Designing a minibinder for an archaeal ParB/Sulfiredoxin domain protein

The target is a ParB/Sulfiredoxin domain-containing protein from Desulfurococcales.

Target sequence: MVSISSLKPHEEVEDDRLELLLDDIRRRRLVVKPILVDAKTLVILDGHHRFNALKILGARYAPAVLVDYDSPCVSVGSWREGVSVSKEEVRRRGVEGKLYPPRTSRHRVCFEIPDVNAGLEELVGDGLGAGEHDGGL

Starting binder, 76 residues: QSAEEKEIIRRLFRAFLRELLRAARNDNDERANQRRAALFREIHRLYVEYLSGSGGAGSFESYYRRMKRLREELRQ

This is the structural model for those sequences.
Amino acid sequence: MVSISSLKPHEEVEDDRLELLLDDIRRRRLVVKPILVDAKTLVILDGHHRFNALKILGARYAPAVLVDYDSPCVSVGSWREGVSVSKEEVRRRGVEGKLYPPRTSRHRVCFEIPDVNAGLEELVGDGLGAGEHDGGL
Amino acid sequence: QSAEEKEIIRRLFRAFLRELLRAARNDNDERANQRRAALFREIHRLYVEYLSGSGGAGSFESYYRRMKRLREELRQ
Repeated sequence: MVSISSLKPHEEVEDDRLELLLDDIRRRRLVVKPILVDAKTLVILDGHHRFNALKILGARYAPAVLVDYDSPCVSVGSWREGVSVSKEEVRRRGVEGKLYPPRTSRHRVCFEIPDVNAGLEELVGDGLGAGEHDGGL
Repeated sequence: QSAEEKEIIRRLFRAFLRELLRAARNDNDERANQRRAALFREIHRLYVEYLSGSGGAGSFESYYRRMKRLREELRQ
């Protein structure tokens, strides 16, 4: 569990995909996959749509796997022809808040990342609806 | 509930979502995030209700006005 406010995205999201993901998370009340995060900088490596969806839903935490980004076990490439993506540039963009366009970086790890199936209520805490003046749901 | 009216509602919701993302990126305060999340829950509920047909014939104006109000609240 990592604080949403501590995470640094390096890539923008696609509106259509984000809308579909928001609907899915609200319907299922859980997040299946963790966000992949650079342990050193807290820059998000993979899972930008999940990060943004959770933020919109009022989550305080995201399920995350912190990795040693300097390890050869983590690799980065590009989804875009003719575009070169490096770990240094990913870190720089995340730290500086200068995001890539959607579907730019492509990360892989040498290990299996298990499903976490994190409950939405747990990620939001007790803030969901409890503080609303009209008692809405 | 015409296809045209449904498309107008879809475009309004997507405009709200884009503005919400932009606001959240520029302001990471927890109370602000919770306020935005409450607004999202309400507009999303209206959006789903309208598209499912729950409002019945002639409901477009009511849903449109209520969703526009939530969009204005987001900007405050």

The site is mostly helical, combining the target's acidic D15, D16, E19 and D23, nonpolar L18, L22, I56 and L57, and basic R26, K55 and R60. Two binder helices lie against it. All structures and outcomes here come from computer prediction, and real binding may differ. Each variant modifies the parent sequence, the best binder so far.

1. A37I enlarges a helix 2 alanine that grazes the target's I56, L57 and G58. Is it a predicted upgrade over the parent sequence? No, it is a large downgrade, with no reliable binding pose. The gap probably has too little room for a branched side chain.

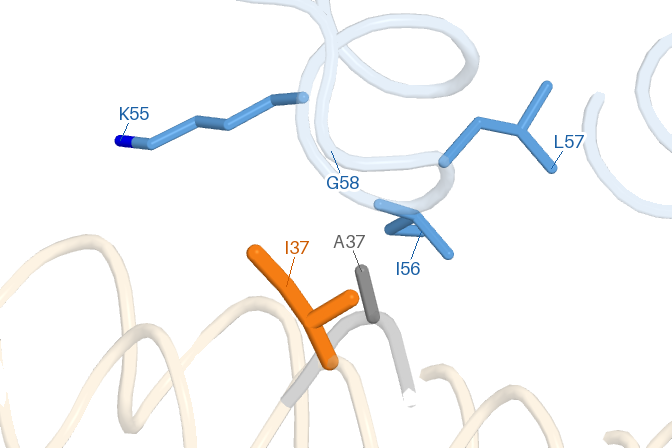
A37I near the target's K55, I56, L57 and G58, with the old side chain gray, the new one orange and target residues blue. Throughout, dashed lines are the polar contacts of just the one model drawn; only those that persist from model to model count as bonds in the text.

2. R41L replaces a helix 2 arginine that brushes the target's R26. Could it cost the binder some grip? No, the predicted grip stays about the same. Leucine packs against R26, but neither this contact nor removing a like charge seems to matter much.

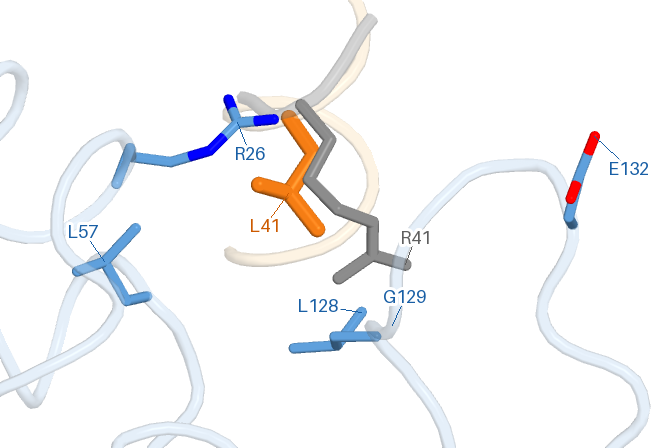
R41L near the target's R26 and L57.

3. L20Y changes a helix 1 leucine resting on the target's I56. Would it compromise the binder's hold? Yes, the prediction is far worse, and no dependable pose emerges. Tyrosine's long, hydroxyl-tipped ring may fit poorly in this nonpolar contact.

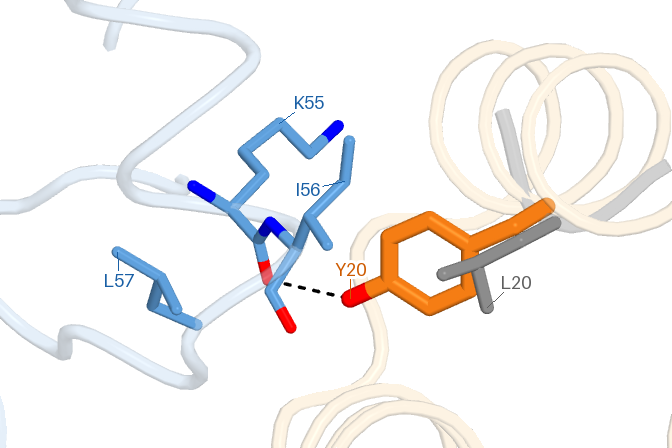
L20Y beside the target's K55, I56 and L57.

4. A24W+F40W alters both helices. A24 packs against the target's K55 and hydrogen-bonds to it through the backbone, while F40 covers the target's L22, I56 and L57. What does the pair do to the complex's predicted strength? It weakens it greatly, leaving the pose uncertain. Crowding is plausible, though either tryptophan could be responsible.

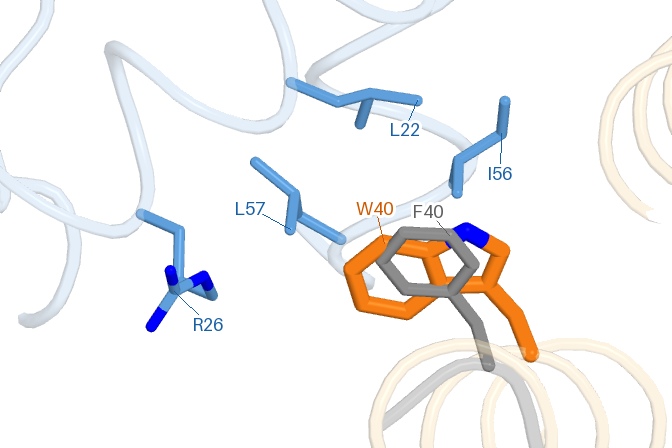
F40W with the target's L22, R26, I56 and L57.

5. A24G removes the methyl group from that same alanine against the target's K55. Is this variant predicted to be the better binder? No, it is worse. Glycine hardly reaches K55, and the binder's L17 and N28 lose contact with the target's E19 and S5, respectively. Alanine probably helps both by packing and by steadying the helix.

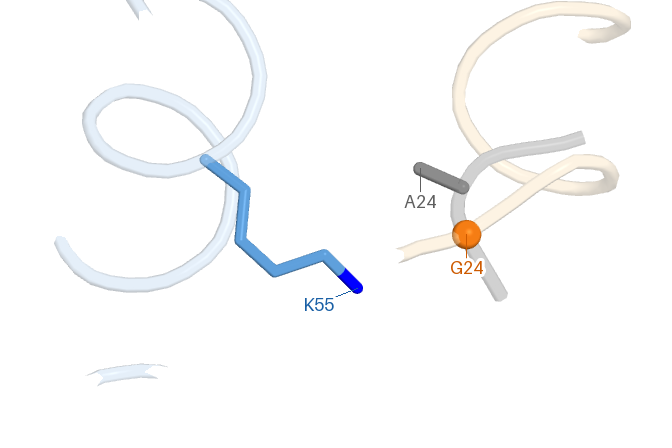
A24G beside the target's K55.

6. L17V+F40V shrinks L17, which lies on the target's E19 and L22 from helix 1, and F40, over the nonpolar patch. Is this an upgrade in predicted binding? No, it is a steep downgrade, without a trustworthy pose. Valines may leave the interface underfilled and suit helices poorly, but their separate effects are unknown.

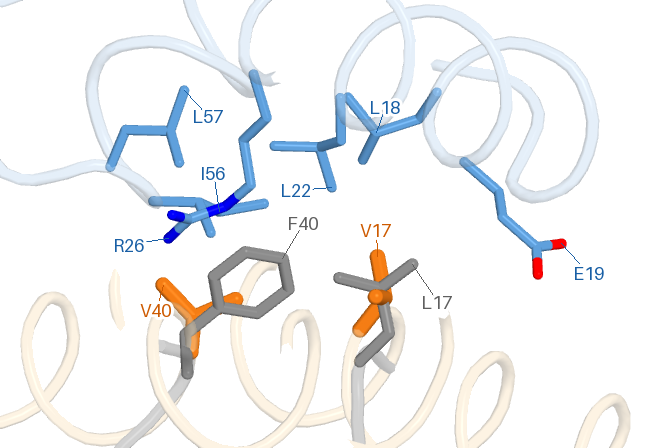
L17V+F40V around the target's L18, E19, L22, I56 and L57.

7. R25I removes a helix 1 arginine that forms a salt bridge with the target's E12 and leans on its L99. Could the grip suffer? No, it is expected to stay much as before. Isoleucine meets the target's V13, and the binder's N28 hydrogen-bonds to the backbone of the target's I4. The binder's F13, H44 and Y47 lose interactions along the acidic stretch, so gains and losses may cancel.

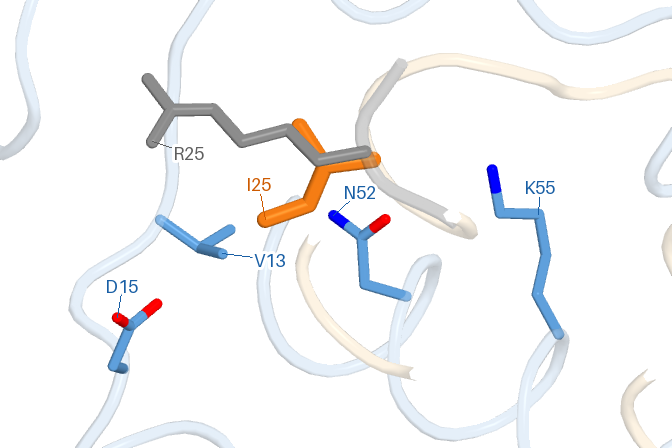
R25I near the target's V13, D15, N52 and K55, with the old binder laid onto the new pose.

8. F40L changes only the ring covering the target's L22, I56 and L57. Is the hold likely to be compromised? Yes, it is predicted to loosen, and the pose becomes unreliable. Leucine is also nonpolar, so phenylalanine's size and flat shape probably matter.

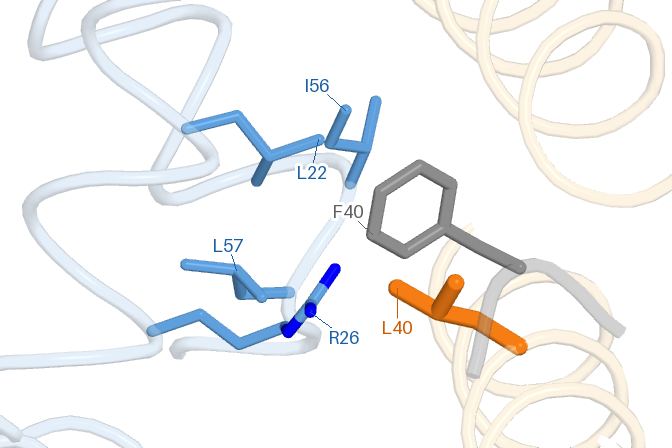
F40L facing the target's L22, R26, I56 and L57.

9. Q34L replaces a helix 2 glutamine hydrogen-bonded to the backbone of the target's G58. What happens to the computed strength of the complex? Nothing notable. Leucine only skims G58, while the binder's R41 gains packing with the target's L137. The hydrogen bond appears dispensable.

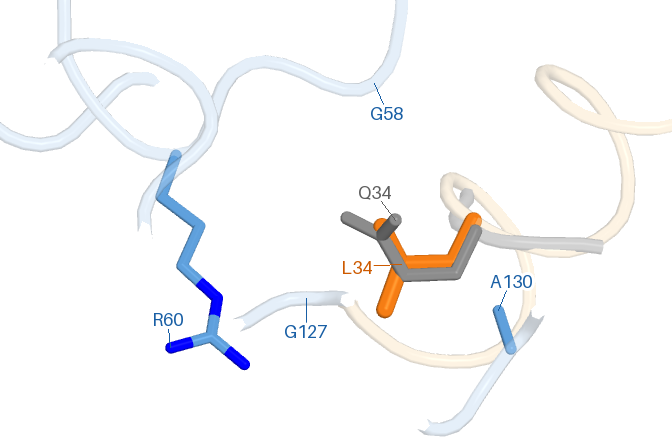
Q34L near the target's G58 and R60.

10. L51R puts a positive charge on helix 2, where leucine has no lasting target contact. Is this variant predicted to bind better? Yes, far better, and it becomes the parent sequence. R51 forms salt bridges with the target's E19 and D23, probably because its long side chain reaches acids that leucine cannot pair with. The binder's R14 also settles against the target's D15 and D16, and A37 against its L57.

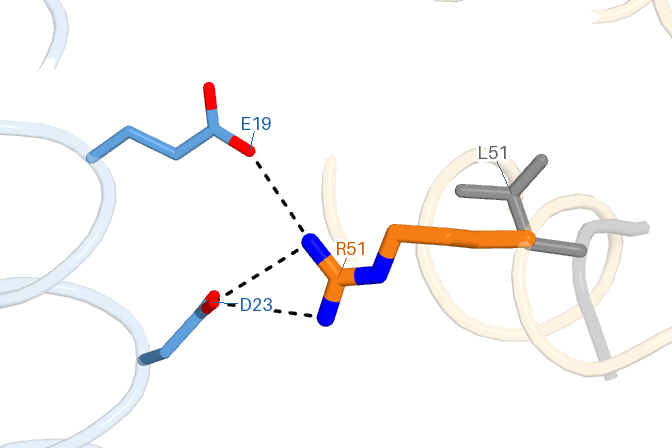
L51R with the target's E19 and D23.

11. R14N+L20P changes helix 1. R14 packs on the target's D15 and D16 and pairs with its E19, while L20 contacts its I56. Is the combination a predicted upgrade? No, it is a severe downgrade. The binder sits differently, with N14 grazing the target's E12, V13 and D15, and P20 making no stable contact. Proline may distort the helix, although the replacements at 14 and 20 cannot be separated here.

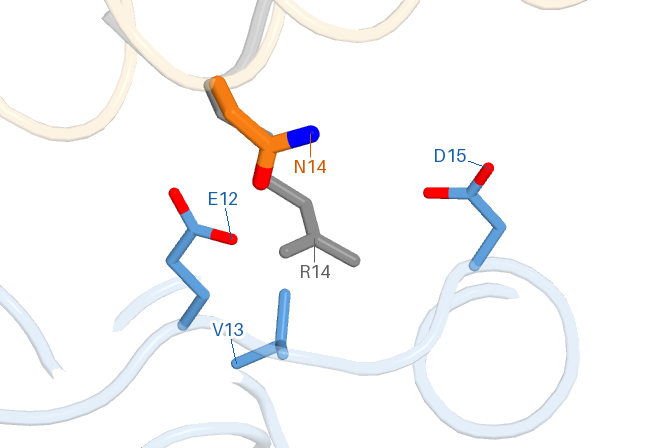
R14N near the target's E12, V13 and D15, with the old binder laid onto the new pose.

12. E30R+Y47S changes helix 2, where E30 lightly touches the target's R60, and Y47 packs against and hydrogen-bonds to its E19. Could this cost some grip? Yes, the modelled grip loosens sharply. R30 presses a positive charge against R60, and S47 no longer holds the target. Repulsion, lost contact or both could explain it.

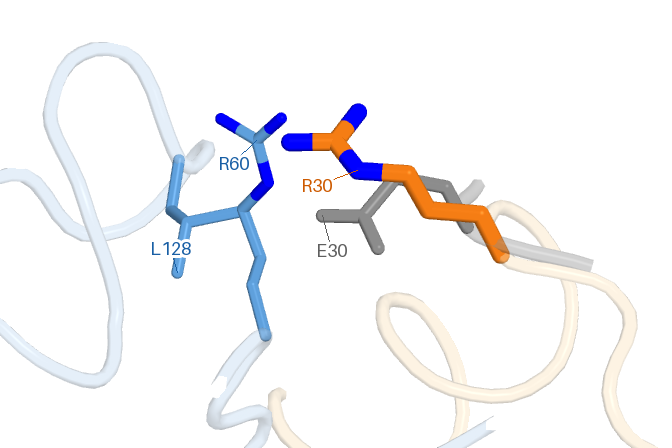
E30R near the target's R60 and L128.

13. V48I lengthens a helix 2 valine just within reach of the target's D23. Would that compromise the hold? Yes, it is expected to weaken. Isoleucine grazes the target's R26, the binder's R41 loses contact with R26, and Q34 loses its bond to the target's G58. The extra bulk may nudge the helix aside.

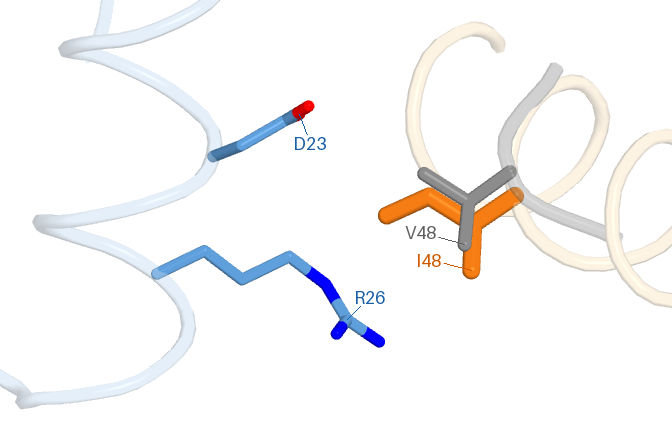
V48I near the target's D23 and R26.

14. R45D reverses the charge of a helix 2 residue that brushes the target's R26. What does it do to the predicted complex? It strengthens it, and the replacement is carried forward. D45 forms a salt bridge with R26. Turning like charges into opposite ones probably outweighs the losses, which include backbone hydrogen bonds from the binder's A24 and R41.

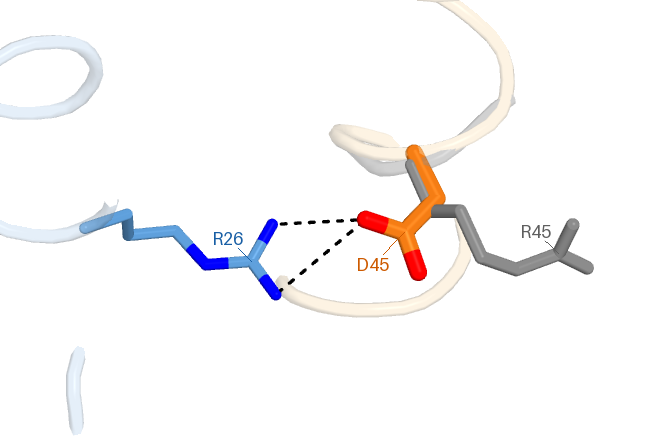
R45D beside the target's R26.

15. R14H+N28D changes R14, now salt-bridged to the target's D16 and E19, and loop residue N28, which rests on its S5. Is this variant the better binder in the prediction? Yes, it is better, and both replacements are kept. H14 still packs on the target's D15 and D16 and hydrogen-bonds to its E19, while D28 scarcely touches S5. These contacts do not explain the gain, and neither replacement can be credited alone.

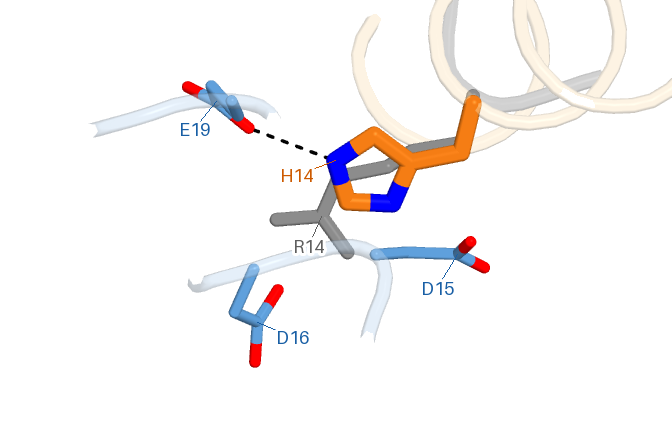
R14H with the target's D15, D16 and E19.

16. R41V shortens an arginine that now packs on the target's R26 and L137 and hydrogen-bonds to the backbone of its G136. Is it a predicted upgrade? No, it is a sideways move, so the parent sequence stays. Valine keeps the packing without the hydrogen bond. As with R41L, the charge seems optional.

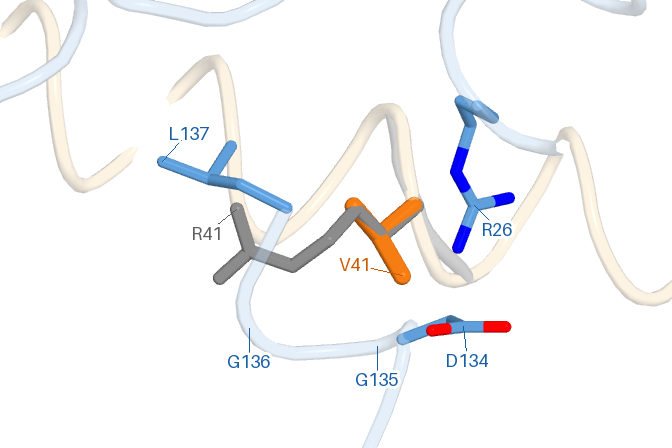
R41V near the target's R26, G136 and L137.

The best design carries R14H+N28D+R45D+L51R. It is predicted to bind far better than the starting binder, with a confidently modelled interface.

Final sequence: QSAEEKEIIRRLFHAFLRELLRAARNDDDERANQRRAALFREIHDLYVEYRSGSGGAGSFESYYRRMKRLREELRQ

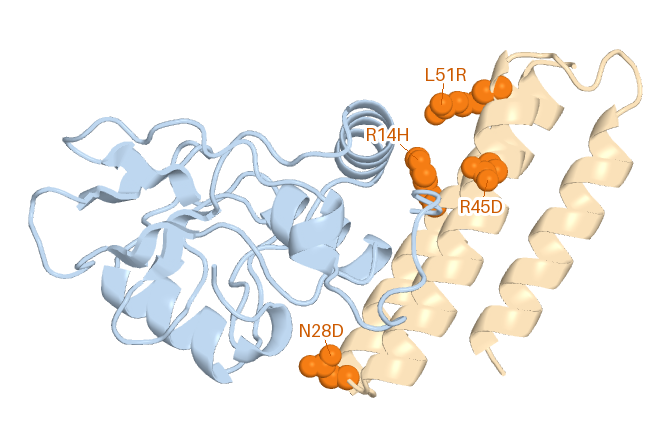
The final complex, with the target pale blue, the binder pale orange and side chains that differ from the start as orange spheres.

The predictions favor a closely fitted nonpolar center over the target's L22, I56 and L57: phenylalanine at binder position 40, alanine at 37, and leucine at 20, with L17 and L21 packing alongside. They disfavor more bulk at 20, 37 or 48, leucine at 40, and glycine at 24.

Around that center, they favor complementary charges, above all arginine at 51 for the target's E19 and D23, then aspartate at 45 for its R26. The binder's R10, H14, R18, H44 and Y47 also line the acidic stretch, and E30 pairs with the target's R60. H14 and D28 are supported only together, while positions 25, 34 and 41 tolerate the nonpolar replacements tried. Proline in helix 1, a positive charge facing the target's R60 and a short side chain at 47 seem best avoided, though each appears only in a paired variant.